The binder covers a surface of the target, a cytoplasmic protein, that is built largely from loops and mixes aromatic and aliphatic side chains with polar groups and exposed backbone. The binder is a helical miniprotein of 90 residues. All structures and binding outcomes described here are computational estimates, and none has been measured.

The target sequence is: MYLRPDEVARVLEKVGFTVDVVTQKAYGYRRGENYVYVNREARMGRTALVIHPTLKERSSTLAEPASDIKTCDHYQQFPLYLAGERHEHYGIPHGFSSRVALERYLNGLVMLPISRTCVFQ

The starting design is: GLLDELVELFAGGDIQEGIAIMHSFLREYIRRVLRVRASREFNKIIDEFLIAFAKEFKKVRRRSREEIRRFIERELDEILRRLEEEARRQ

Predicted complex (target, then binder):
């Protein structure tokens, strides 16, 4: 039902993301100031797209997250989750049921001010 | 700016959000200001700093807003110097 990780990666490339890193657990993708991970461990795709946690509020207006967080030691572009027992990196996971839905989401994400964080900086 | 926002977050108890913003800032500093790609060494430096920062902040969390500001400012100055030094080694 959900797009699989490699399908998510293909859509990211279609809308202008460029692969930055490939690991056993993750693909890291960059487009300008946006950075996202593809969760290669999401066999059924429910958690296949992982976005930066500082974008959670903006992202939630576009699509409901699959869960509160997704931790992975390979998400090194993302911050550490210090409330957990292990200090792994984390992001906010999403799953999409169609390429069109994902493309719409990604275009909306780019159209938003990418960094409330950058504005603060 | 950044320091004011971090003071608001940390003084208000939003520590994880403050750490996330610092992390994002430090990585963008490496990319945009130092103009190098983040290596394993940079990742380790940032992660170790933020872990230590969070531990040390717990000791000052109940202090005045000005004391918290000085703590954050001092820690940021130190990590930026450390990242600049690592960038010269690359």
């Amino acid at each position: 039902m959900y797009l699989r990780p490699d399908e998510v990666a293909r859509v990211l490339e279609k809308v202008g993301f460029t692969v930055d890193v490939v690991t056993q657990k993750a693909y890291g993708y960059r487009r300008g100031e946006n950075y996202v991970y593809v969760n290669r461990e999401a066999r059924m795709g429910r958690t296949a797209l992982v976005i930066h946690p500082t974008l959670k509020e903006r992202s939630s207006t576009l699509a409901e997250p699959a869960s509160d967080i997704k931790t992975c030691d390979h998400y090194q572009q993302f911050p550490l989750y210090l409330a957990g027992e292990r200090h792994e990196h984390y992001g906010i996971p999403h799953g999409f049921s169609s390429r069109v839905a994902l493309e719409r989401y990604l275009n909306g994400l780019v159209m938003l001010p990418i960094s409330r964080t950058c504005v603060f900086q | 700016g950044l320091l004011d926002e971090l003071v608001e977050l940390f003084a208000g108890g939003d520590i994880q959000e403050g750490i996330a913003i610092m992390h994002s800032f430090l990585r963008e500093y490496i990319r945009r200001v130092l103009r190098v790609r983040a290596s394993r060494e940079f990742n380790k430096i940032i992660d170790e700093f933020l872990i230590a920062f969070a531990k040390e902040f717990k000791k000052v969390r109940r202090r005045s807003r000005e004391e918290i500001r000085r703590f954050i400012e001092r820690e940021l100055d130190e990590i930026l110097r450390r990242l600049e030094e690592e960038a010269r080694r690359q």

At the outset, the binder's second helix lies along the target loop from Gln76 to Leu82, and its third helix meets Gln76, Leu80 and His89. Each candidate is compared with the working design, the best found up to that point.

When Ala38Val is applied, contact with the target should persist essentially unchanged. Neither side chain at this binder loop position touches the target consistently, and the loss of a hydrogen bond from binder Asn43 to target Gln76 has no evident cost. Alanine stays.

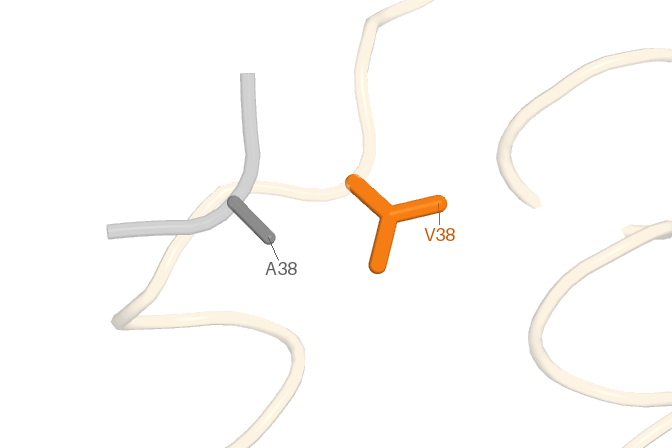
Ala38Val has no target residue near enough to draw; close-ups show the old side chain in gray, the new in orange and target residues in blue. These views use one predicted model apiece and draw its polar contacts as dashes; the description keeps to bonds found in a majority of the models.

Should Asp47Met be adopted, the target is expected to be held more weakly. In the third helix, Asp47 rests against target Leu80 and hydrogen-bonds to His89. Methionine would forfeit that bond, but it yields no reliable model of the complex, so the cause is uncertain. Aspartate is retained.

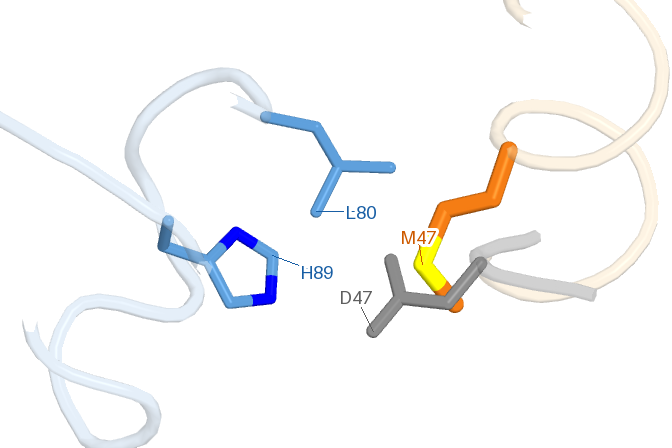
Asp47Met with target Leu80 and His89.

Carrying Ser24Tyr/Leu50Tyr, the binder is predicted to be about unchanged in binding. The original residues only graze target His52 and Leu82, respectively, and the larger rings remain just as peripheral. Polar contacts rearrange elsewhere without net benefit, and the pair is set aside.

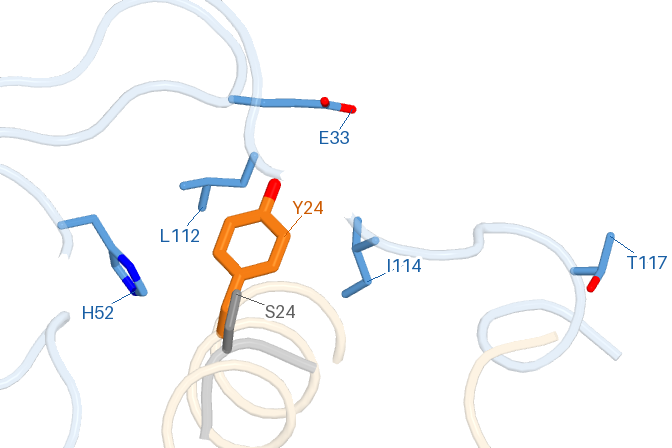
Ser24Tyr with target Glu33, His52, Leu112, Ile114 and Thr117.

Relative to the working design, Glu28Arg is predicted to bind far better. Glu28, in the second helix, has no stable contact, whereas arginine lies against target Glu33, Met111, Leu112 and Ile114 and hydrogen-bonds to the Leu112 backbone. A long, positively tipped side chain plausibly suits this hydrophobic patch beside an acidic residue. The binder also shifts, gaining contact with target Thr54 and a hydrogen bond to Tyr90 while giving up the bond from its Asp47 to His89. This becomes the working design.

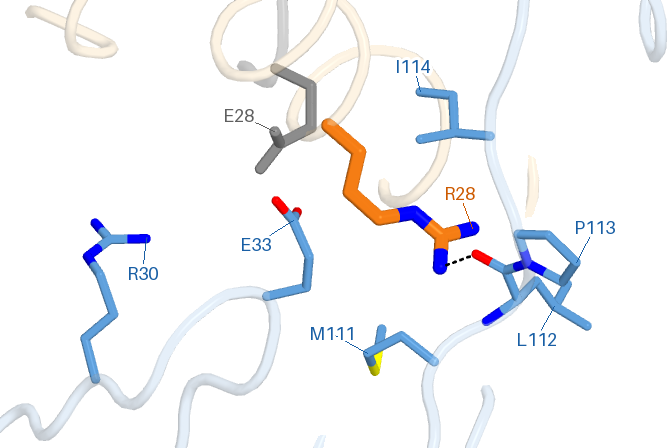
Glu28Arg with target Arg30, Glu33 and Met111 through Ile114.

Bearing Asn43Leu, the binder is modelled to bind the target more strongly. Asn43, in the third helix, now only brushes target Gln76, while leucine packs against both Gln76 and Gln77. Covering their methylene groups may outweigh a hydrogen bond lost between binder Arg27 and Gln77. Leucine is carried forward.

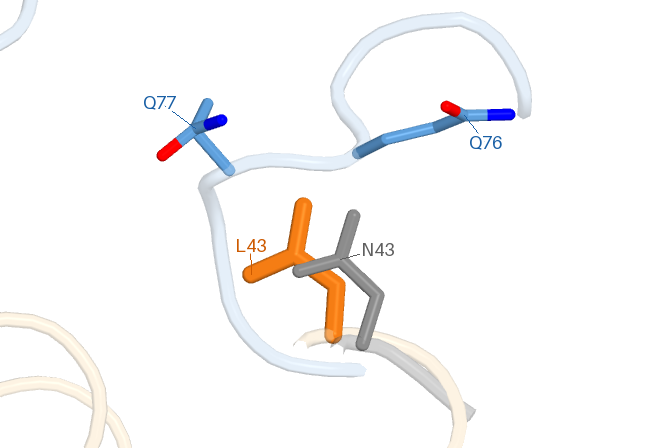
Asn43Leu with target Gln76 and Gln77.

When Tyr29Phe/Arg31Tyr is applied, contact with the target should strengthen. Both rings at binder position 29 lean on target Arg116. Arg31 sits close to the like charge of target Arg30, whereas tyrosine settles onto Gly32 and Glu33, and binder Arg27 recovers its bond to Gln77. Relief of repulsion is a reasonable explanation, although neither replacement is tested alone. Both are kept.

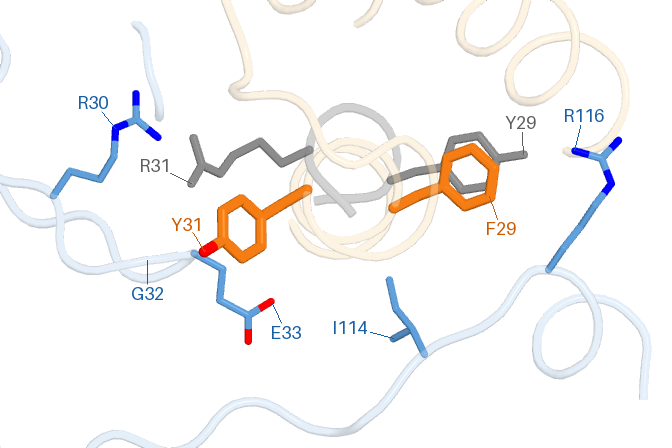
Tyr29Phe/Arg31Tyr with target Arg30, Gly32, Glu33, Ile114 and Arg116.

Should Gln16Leu be adopted, the target is expected to be held about equally tightly. Gln16, in the second helix, hydrogen-bonds to target Tyr90 and the backbone of Leu80, Leu82 and Ala83. Leucine cannot do so, but its hydrophobic contact with Tyr81, Leu82 and Ala83 apparently compensates. Glutamine stays.

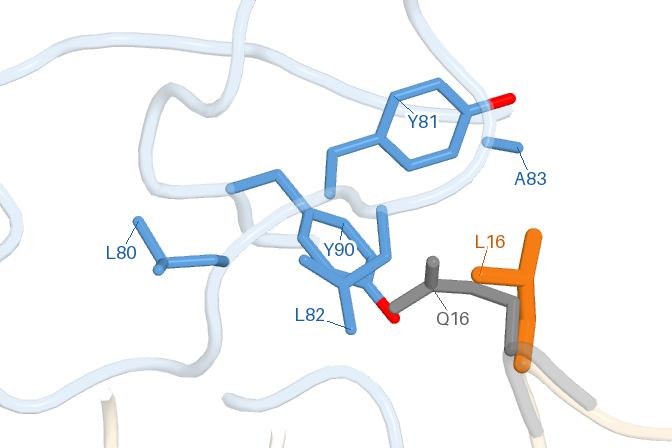
Gln16Leu with target Leu80 through Ala83 and Tyr90.

Carrying Ala20Phe/Arg28Ile, the binder is predicted to be severely impaired in binding, and no dependable complex emerges. Ala20 is lightly ringed by target His52, Pro53, Thr54, Pro79 and Tyr90, where phenylalanine may not fit. Isoleucine lacks the reach of Arg28 and cannot reproduce its bond to target Leu112. Either change could be responsible, and both are discarded.

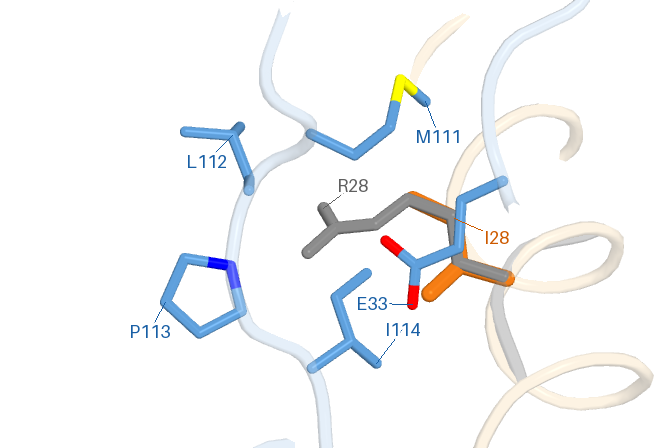
Arg28Ile with target Glu33 and Met111 through Ile114.

Relative to the working design, Arg28Phe/Val33Leu/Leu43Asn is predicted to bind worse. Phe28 meets target Thr117 instead of the patch around Leu112, binder position 33 loses its slight touch on Ser115, and Asn43 only skims Gln76 and Gln77. Undoing earlier gains at positions 28 and 43 probably explains the decline, though the shares cannot be separated. None is kept.

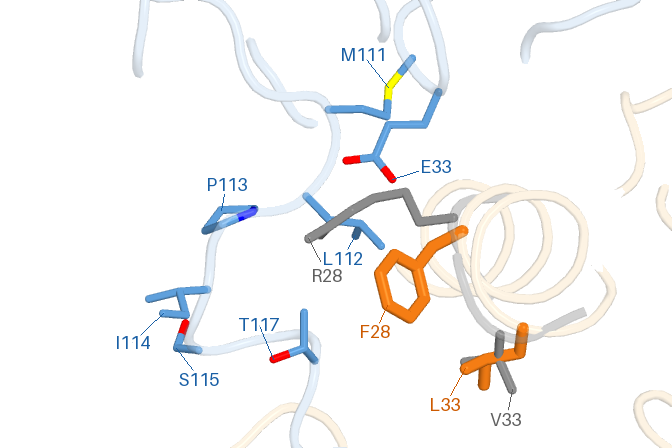
Arg28Phe/Val33Leu with target Glu33, Met111 through Ser115 and Thr117.

Bearing Arg81Tyr, the binder is modelled to bind with much the same strength. Both side chains at this fourth-helix position scarcely reach target Arg116, so removing the like charge appears to matter little. Arginine remains.

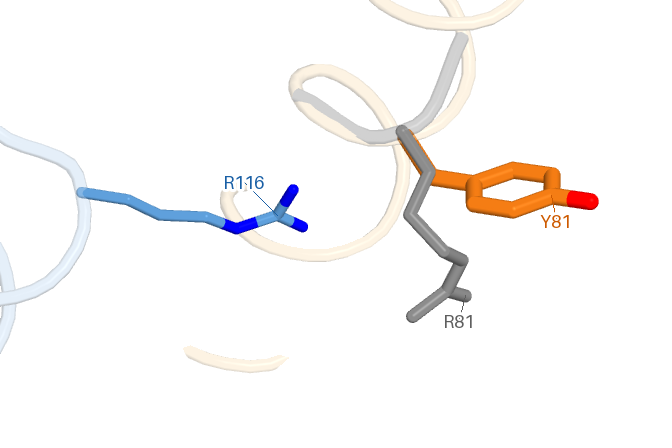
Arg81Tyr with target Arg116.

When His23Glu/Glu73Tyr is applied, contact with the target should weaken greatly. His23, in the second helix, hydrogen-bonds to target His52 and packs against Phe78 and Pro79. Glutamate keeps the bond and Pro79 but loses Phe78, and binder loop contacts with target Arg30 and Gln77 also disappear. Binder position 73 touches Phe120 either way. Exchanging a ring for a charge at position 23 is the likelier cause, but it is not isolated. The pair is rejected.

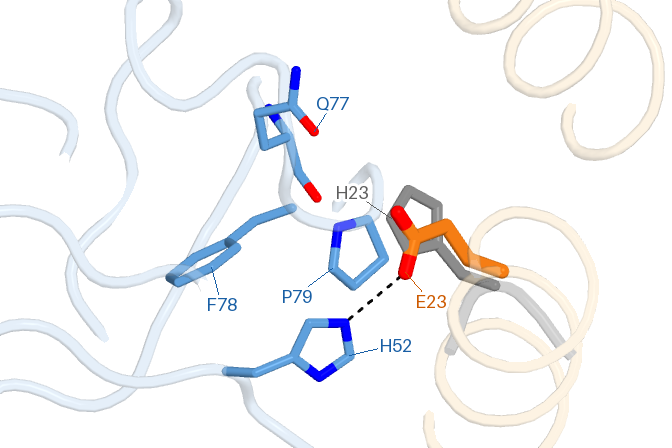
His23Glu with target His52, Gln77, Phe78 and Pro79.

Should His23Pro be adopted, the target is expected to be held far more weakly. No trustworthy arrangement is found. Proline cannot supply the histidine's bond to target His52, is unlikely to match its fit against Phe78 and Pro79, and may distort the helix. Histidine stays.

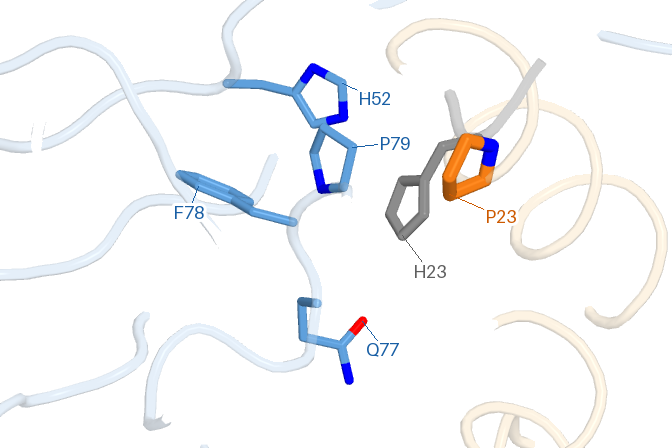
His23Pro with target His52, Gln77, Phe78 and Pro79.

Carrying Asp14Arg/Ile21Glu/Ala54His, the binder is predicted to be improved in binding. Its loop position 14 makes no lasting contact before or after, and position 21 rests on target Thr54 throughout. In the third helix, His54 packs against target Leu82, which alanine hardly reaches. That added contact may help, but the gain belongs to the three together, and all enter the working design.

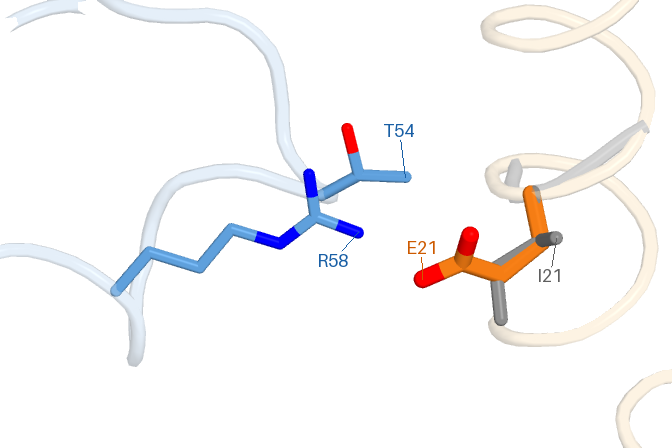
Ile21Glu with target Thr54 and Arg58.

Relative to the working design, Ala20Met is predicted to bind worse. Methionine turns alanine's light touch on target Pro53 and Thr54 into firm contact, yet binder His23 loses its bond to His52, Gln16 its packing on Tyr90, and Glu21 its contact with Thr54. The extra bulk seems to displace its neighbors, which would also fit the phenylalanine result. Alanine is retained.

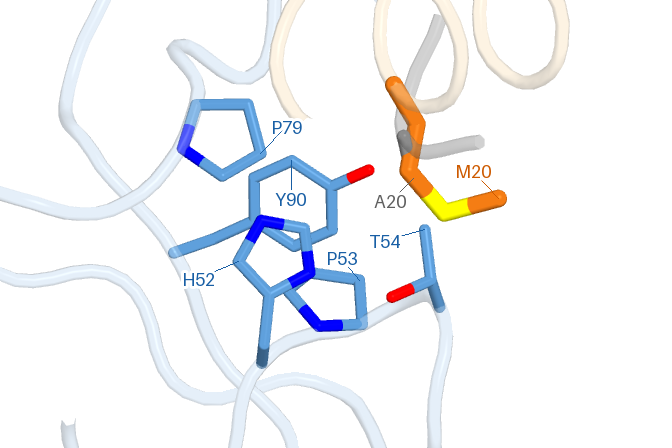
Ala20Met with target His52, Pro53, Thr54, Pro79 and Tyr90.

Bearing Glu21Val/Arg32His, the binder is modelled to bind with roughly unchanged strength. Valine loosens the contact with target Thr54. Histidine exchanges the salt bridge from binder Arg32 to target Glu33 for a hydrogen bond, and Met111 contact for Ile114. Binder Arg28 now forms a salt bridge with Glu33, perhaps compensating. Neither replacement is adopted.

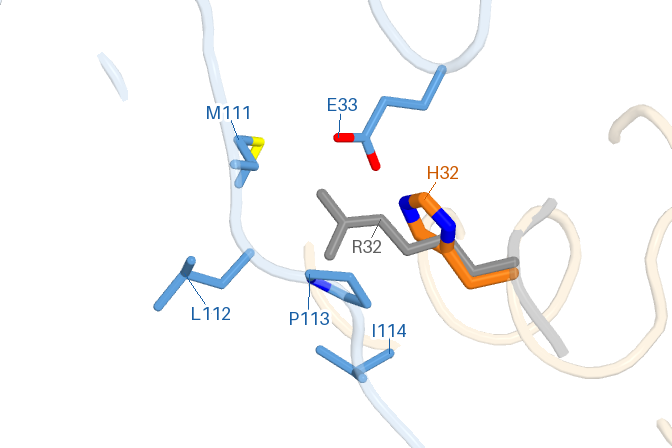
Arg32His with target Glu33 and Met111 through Ile114.

When Leu3Met is applied, contact with the target should stay about the same. Neither side chain at this first-helix position engages the target steadily, and leucine remains.

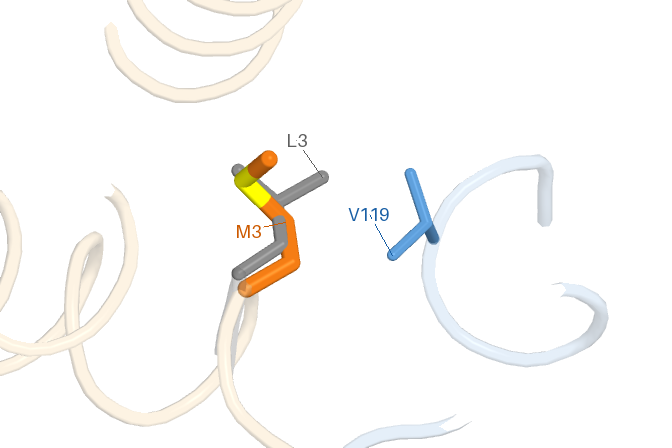
Leu3Met with target Val119.

The best design overall carries Asp14Arg/Ile21Glu/Glu28Arg/Tyr29Phe/Arg31Tyr/Asn43Leu/Ala54His. It is predicted to bind far better than the starting design, with a confidently modelled interface.

Its sequence is: GLLDELVELFAGGRIQEGIAEMHSFLRRFIYRVLRVRASREFLKIIDEFLIAFHKEFKKVRRRSREEIRRFIERELDEILRRLEEEARRQ

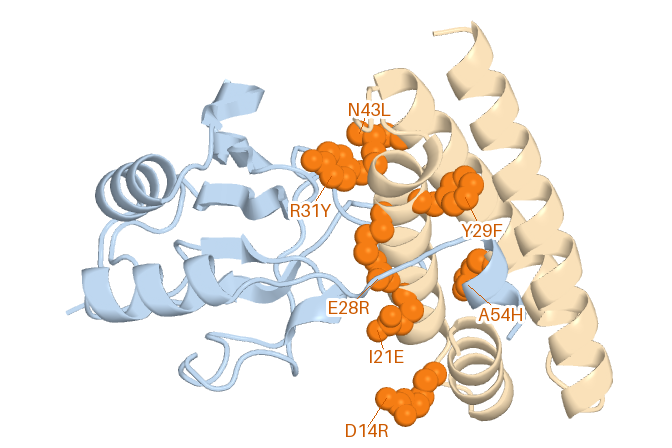
The final complex, with the target in pale blue, the binder in pale orange and side chains that differ from the start as orange spheres.

The predictions favor an interface carried by the binder's second helix. Arginine at position 28 gives the clearest gain, reaching across target Glu33 and Ile114 to the Leu112 backbone. Histidine is preferred at 23, against target His52, Phe78 and Pro79, and position 20 is best left small. Position 16 accepts either hydrogen-bonding glutamine or hydrophobic leucine, and Arg27 supplies bonds to target Gln77. Around target Gly32 and Glu33, the favored design places tyrosine at 31 and arginine at 32, with the evidence for each coming only from combined replacements.

In the third helix, the predictions favor leucine at 43 over target Gln76 and Gln77, aspartate rather than methionine at 47 beside Leu80, and, more tentatively, histidine at 54 against Leu82. They argue against bulk at 20, proline at 23 and a return to glutamate at 28, and less directly against glutamate at 23, hydrophobic substitutes for Arg28, and a positive charge at 31 facing target Arg30. The replacements tried at the peripheral binder positions 3, 24, 38, 50 and 81 offer little predicted benefit.